# A minibinder on a Verrucomicrobiota esterase

Our starting design is a 66-residue minibinder that lays a helix and a strand against an esterase from a Verrucomicrobiota bacterium. Every structure and outcome we discuss is computed, not measured.

The target, possibly one domain of the enzyme: MENMNERYIKWYTPWLSREVEMLVFGNGGGLPLIIFPTSFGRYYQNKDFGVTGSVSDYVDEGKITVYCPDAIDLESFYNKSIHPADRMRTHNAYENVIVRDVFDLARRECGCHGVAVCGGSLGAYHAANIAFRHPDAARPSH

The starting binder: PSLLERLVRALLQAFFRARTEPFDFAMYLFDDRPGPEALASIRIPPDAKSATFTVRGRENTVRFER

Computed backbone of the complex, before any changes:
Amino acid sequence: MENMNERYIKWYTPWLSREVEMLVFGNGGGLPLIIFPTSFGRYYQNKDFGVTGSVSDYVDEGKITVYCPDAIDLESFYNKSIHPADRMRTHNAYENVIVRDVFDLARRECGCHGVAVCGGSLGAYHAANIAFRHPDAARPSH
Amino acid sequence: PSLLERLVRALLQAFFRARTEPFDFAMYLFDDRPGPEALASIRIPPDAKSATFTVRGRENTVRFER
């Protein structure tokens, strides 16, 4: 399928003081759906492994727009070169990349207050952690 | 098949090949209500040949090839 309107986005985030990367599939309609990579996966993993392709009809019909942000697992959870407290600070910063940068972009593009997050393996952890720690992230005045 | 069934099947087919560890999947919907809705939160054991999970009261089954 070649009609998913794949876009590559790279932006500077103050939360991590560097650029982060994301793939987006769709024209910014419907419900924005964030799909996290699995452990050690990059922003392109779910494209390369056919996960985004499996929902291409939903994307092409404007029912969803898929957002595949990068993960920073090597810089946070698995970065044994820094103190555990610093690993947690990096992880907390990543959460803000998702619930501020990505949520804001996705809601603006889709014109939709709602956002869905999902993932498998460590991506399931990221989805659950966002839901637990940032329960009001999609509400206008949280 | 539903969006959720497609996602779970694709993720399992792509990443559940070793079958030595459980595979987790989660999906949450954020909206204008307090707190997100859990659309799925499941753990599939490594020896499973299929997985059954319930979404909004509807049972779903995904089968794996050998």

The binder's first helix rests on target Phe49, Val51, Val55 and Tyr58. Its first strand makes backbone hydrogen bonds along the target from Val115 to Ser121, and binder Phe30 sits in a hydrophobic pocket around target Phe103 and Ala131. Each round mutates the binder and compares it with the baseline, the best design so far.

## Round 1: serine in place of Asp24, glutamine in place of Met27, isoleucine in place of Phe30

This trio ranks far worse. Ser24 keeps the backbone bond to target Ser121, and Gln27 still lies on target Cys118. Ile30 stays in the pocket but loses target Ile130, Pro135 and Ala137. Its branched shape may fit poorly, though we cannot separate the three mutations.

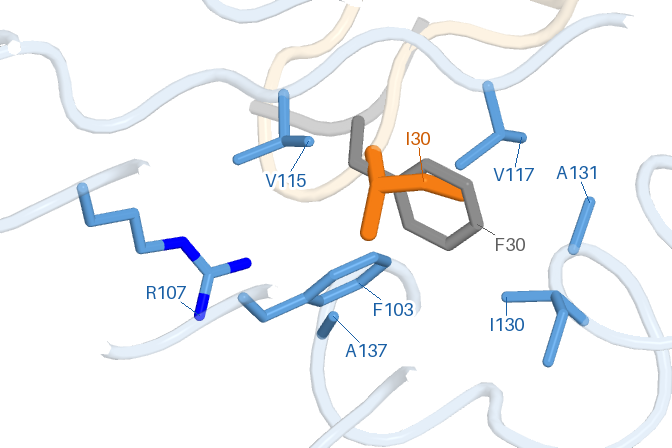
Isoleucine (orange) in place of Phe30 (gray), with target residues including Phe103, Ile130 and Ala131 in blue. Only one of the repeated predictions is pictured each time, with dashes for its possible hydrogen bonds; the text follows the consensus of the predictions, so the two can differ.

## Round 2: leucine in place of Phe30, serine in place of Asp31

The ranking hardly moves, so we keep the baseline. Leu30 holds target Phe103, Ala131 and the backbone bond to Val115, while Ser31, like the aspartate, only grazes the target. Leucine also gives up pocket contacts, so that loss alone probably doesn't explain round 1.

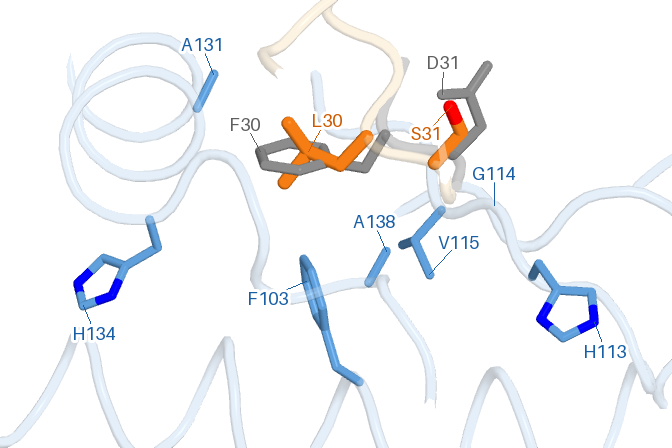
Leucine in place of Phe30 and serine in place of Asp31, near target Phe103, Gly114 and Ala131.

## Round 3: tyrosine in place of Phe25, phenylalanine in place of Asp31

These are predicted to weaken binding greatly. Phe25 had packed on target Cys118 and Gly119, but now the binder cannot be placed reliably. An added hydroxyl may not suit that spot, although there are no dependable contacts to tell us.

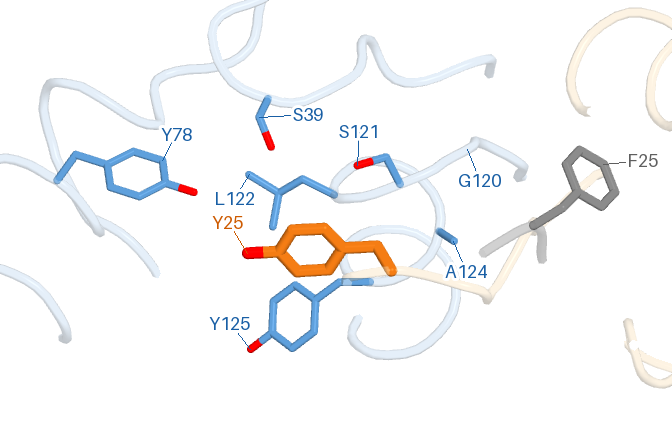
Tyrosine in place of Phe25, laid onto the earlier pose, near target Gly120, Ser121 and Ala124.

## Round 4: aspartate in place of Ser2, leucine in place of Phe23, valine in place of Ala26

Together these rank better, and all three enter the baseline. Val26 keeps the backbone bond to target Gly119 and reaches beyond Ala124 to Ala127. Valine favors strands and adds nonpolar bulk, so it plausibly contributes, though it isn't tested alone. Asp2 makes no lasting contact, and Leu23 keeps target Gly120 but leaves Ser121.

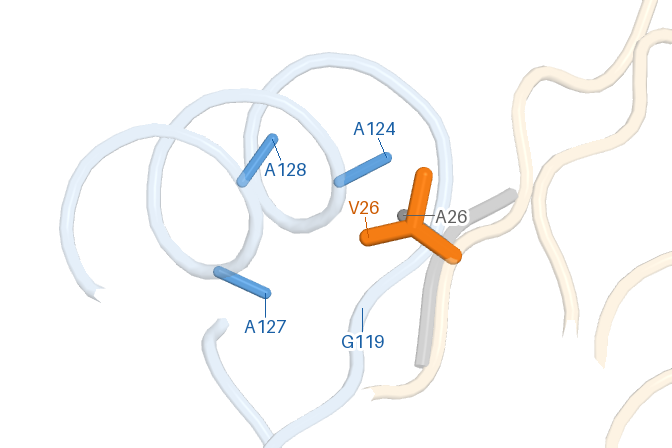
Valine in place of Ala26, near target Gly119, Ala124 and Ala127.

## Round 5: leucine in place of Tyr28, tyrosine in place of Phe30, valine in place of Asp31

The variant ranks far worse, and the pose shifts. Val31 takes over the pocket and the bond to target Val115, while Tyr30 moves onto target Leu31. Leu28 loses the backbone bond to target Val117. The strand appears to have slipped out of register.

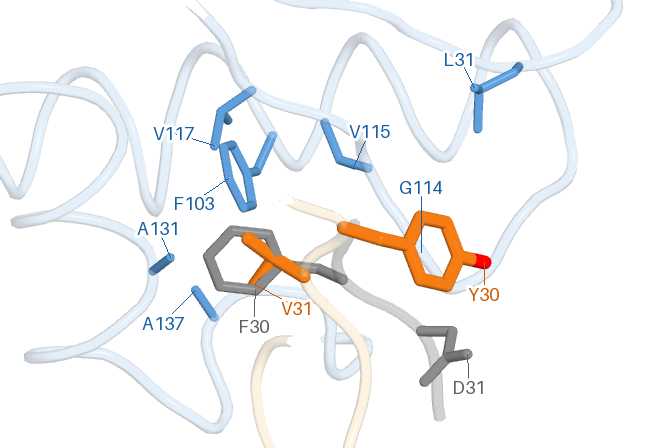
Tyrosine in place of Phe30 and valine in place of Asp31, near target Leu31, Phe103 and Val115.

## Round 6: isoleucine in place of Leu11, valine in place of Asp32

Here binding is predicted to weaken. Ile11 keeps target Val55 and adds Cys118, but Val32, in a loop, loses a backbone bond to target Arg139. That loss could be the cost, as could isoleucine's lower preference for helices.

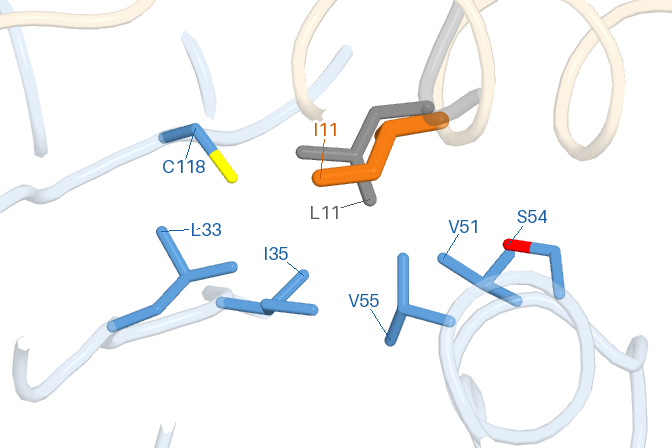
Isoleucine in place of Leu11, near target Ile35, Val55 and Cys118.

## Round 7: glutamine in place of Arg19, valine in place of Met27, serine in place of Asp31

We get essentially a tie, and the baseline stands. Gln19 gains a hydrogen bond to target Ser121, Val27 covers target Cys118 as methionine did, and Ser31 stays peripheral. These positions seem to allow some freedom.

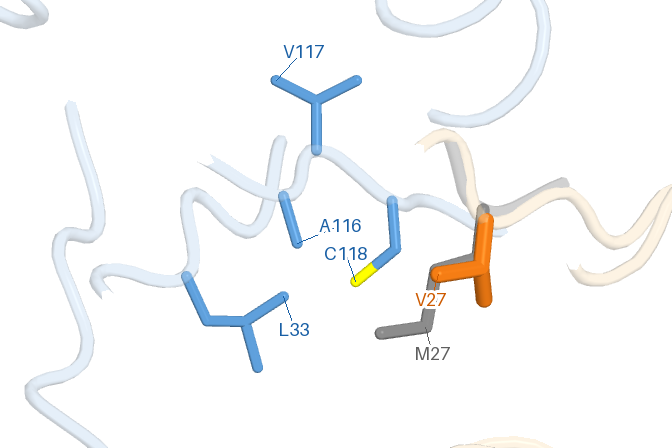
Valine in place of Met27, near target Leu33, Ala116 and Cys118.

## Round 8: leucine in place of Tyr28, isoleucine in place of Pro36

This pair ranks about level and is not kept. Leu28 trades target Ala128 and Ala131 for Val117, retaining the backbone bond. Ile36 covers target Ala131 and Pro135, as proline did. So leucine at 28 need not cause the slip of round 5.

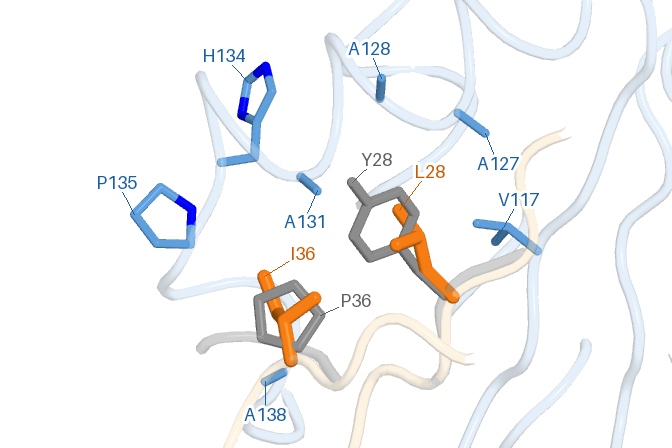
Leucine in place of Tyr28 and isoleucine in place of Pro36, near target Val117, Ala131 and Pro135.

## Round 9: lysine in place of Phe15, histidine in place of Tyr28

Predicted binding weakens sharply. From the helix, Phe15 had packed among target Ile35, Asn46, Val51, Gly119 and Gly120, whereas Lys15 only brushes Ser121. His28 keeps its backbone bond but loses target Ala128. Swapping a well-packed ring for a charge is the likelier problem.

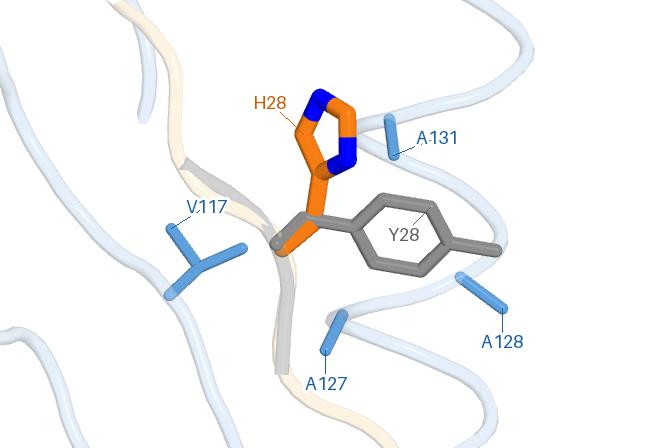
Histidine in place of Tyr28, near target Val117, Ala128 and Ala131.

## Round 10: glutamate in place of Leu4, valine in place of Leu7, threonine in place of Arg33

The design ranks worse. Binder positions 4 and 33 hardly meet the target before or after. That points us tentatively to the shorter Val7, which keeps target Tyr58 and Ile64 but no longer reaches Val55.

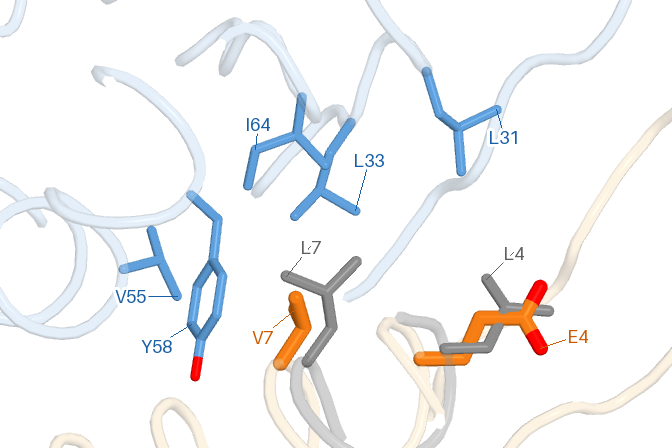
Valine in place of Leu7 and glutamate in place of Leu4, near target Leu31, Val55 and Tyr58.

## Round 11: serine in place of Ala18, phenylalanine in place of Asp24, tyrosine in place of Phe25

A far worse ranking follows, with a shifted pose. Ser18 stays on target Phe49, but Phe24 loses the backbone bond to target Ser121, and Tyr25 finds no stable partner. Tyrosine at 25 again accompanies a large drop, though never on its own.

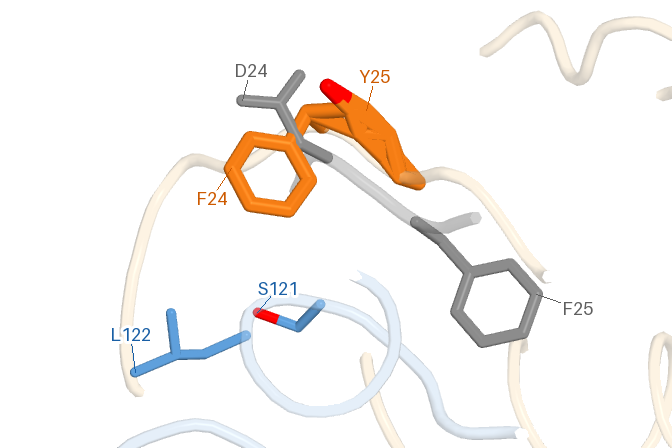
Tyrosine in place of Phe25 and phenylalanine in place of Asp24, near target Ser121 and Leu122, with the old binder laid onto the new pose.

## Round 12: glutamate in place of Leu3, aspartate in place of Ala14

These two are predicted to weaken binding substantially. Glu3 forms a salt bridge with target Lys63 but leaves Tyr58. Asp14 sits on target Val51, as alanine did, and bonds to its backbone. The new bonds probably cannot repay lost packing and the cost of stripping water from a charge.

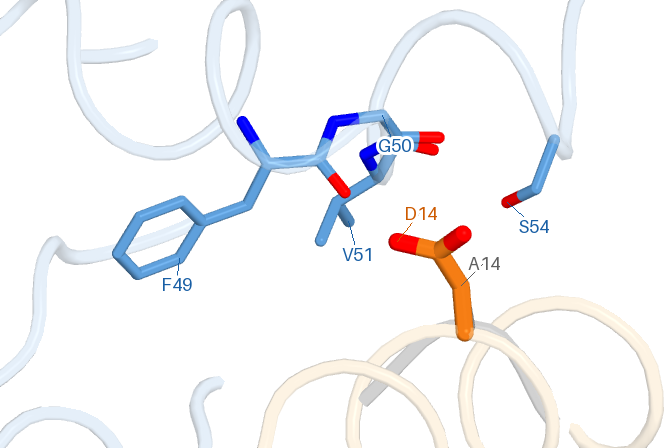
Aspartate in place of Ala14, near target Val51 and Ser54.

## Round 13: phenylalanine in place of Leu11, asparagine in place of Asp31

The result ranks far below the baseline. Phe11 leaves target Val55 for Thr38 and Gly120, and binder Leu7 loses target Tyr58 and Ile64. Asn31 remains marginal, so I suspect the larger ring unseats the helix.

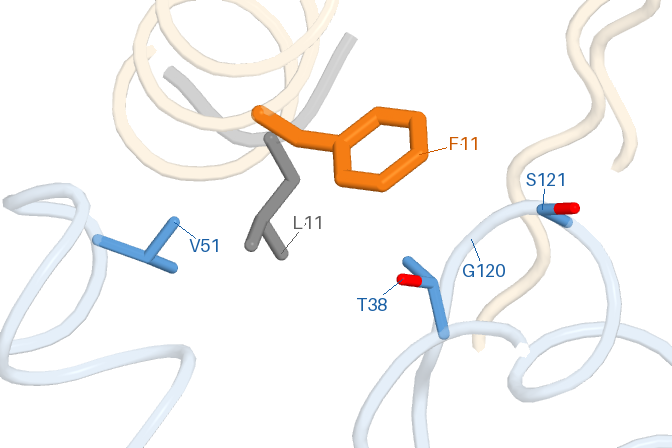
Phenylalanine in place of Leu11, near target Thr38, Val51 and Gly120, with the old binder laid onto the new pose.

## Round 14: phenylalanine in place of Leu23, methionine in place of Phe30

The pair is predicted to strengthen binding and becomes our baseline. The restored Phe23 leaves target Gly120 and merely skims Ser121. Met30 keeps most of the pocket, losing target Ala137 and Ala138, while binder Tyr28 and Pro36 gain target Phe132. Flexible methionine may let its neighbors settle, but the contacts don't clearly explain the gain.

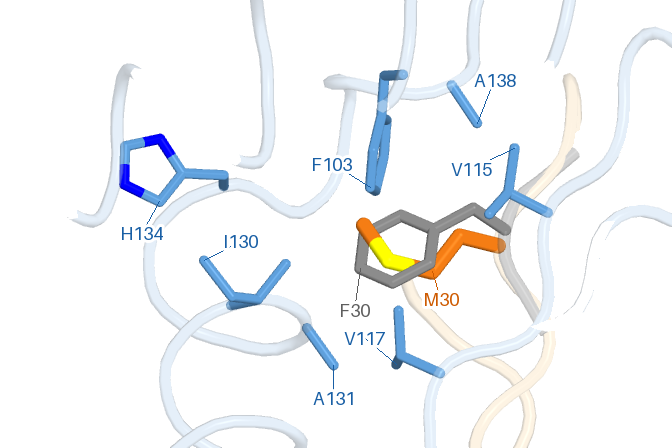
Methionine in place of Phe30, near target Phe103, Val117 and Ile130.

## Round 15: tryptophan in place of Leu7, lysine in place of Arg19, leucine in place of Phe25

This combination ranks far worse. Trp7 gains target Leu31 and Leu33 but loses Val55, and Lys19 drops the hydrogen bond to target Ser121. Leu25 no longer packs on target Cys118 and Gly119. Any of these losses could matter.

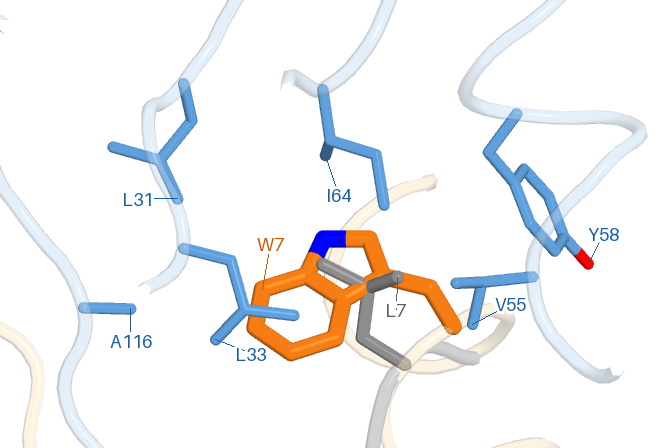
Tryptophan in place of Leu7, near target Leu31, Leu33 and Val55.

## Round 16: asparagine in place of Leu3, lysine in place of Leu11, tryptophan in place of Tyr28

Binding is predicted to weaken greatly, and the binder adopts a different pose. Asn3 leaves target Tyr58, and Lys11 leaves target Val55. Trp28 loses the backbone bond to target Val117 and lands on Leu33 and Cys118. Making the helix face polar plausibly removes an anchor.

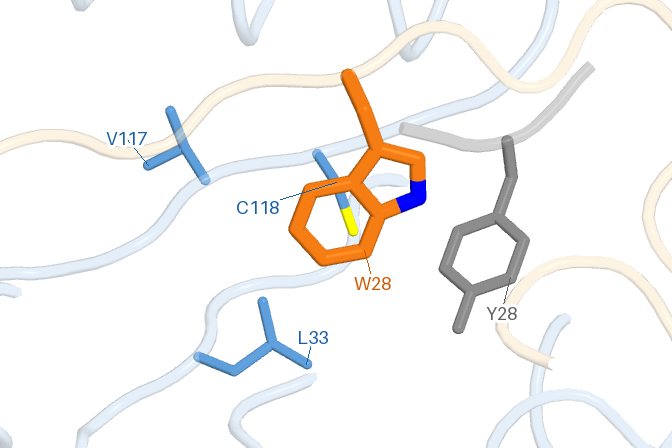
Tryptophan in place of Tyr28, near target Leu33, Val117 and Cys118, with the old binder laid onto the new pose.

## What this target wants

The best design comes from round 14. It differs from the start at Asp2, Val26 and Met30, ranks far better, and has a confidently predicted interface.

Its sequence: PDLLERLVRALLQAFFRARTEPFDFVMYLMDDRPGPEALASIRIPPDAKSATFTVRGRENTVRFER

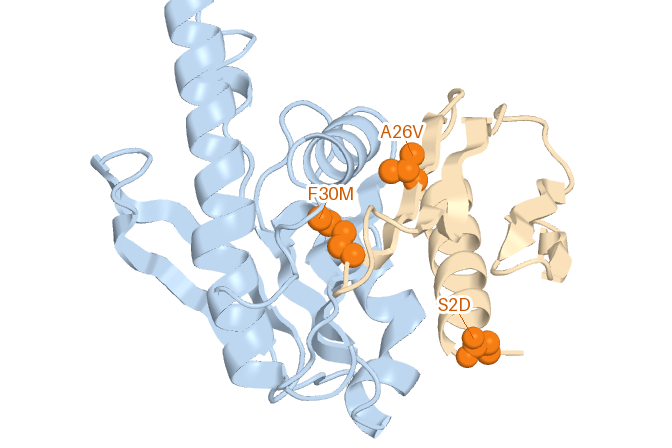
The final complex, with the target pale blue, the binder pale orange and the changed side chains as orange spheres.

Remember that the mutations came in groups, so individual preferences are inferences. On the binder's helix, the predictions favor leucines at 3, 7 and 11 against the target patch around Val55 and Tyr58, with a small Ala14 and an aromatic Phe15 over target Val51.

On the strand, they favor backbone pairing through positions 24, 26, 28 and 30. Side chains there should be largely nonpolar: phenylalanine at 25, valine at 26, tyrosine or leucine at 28, and methionine at 30, where phenylalanine and leucine also serve.

The predictions argue against charges on the helix's packing face, larger rings at 7 or 11, replacing Phe25, and large or branched hydrophobic residues at 31 that may compete for the pocket.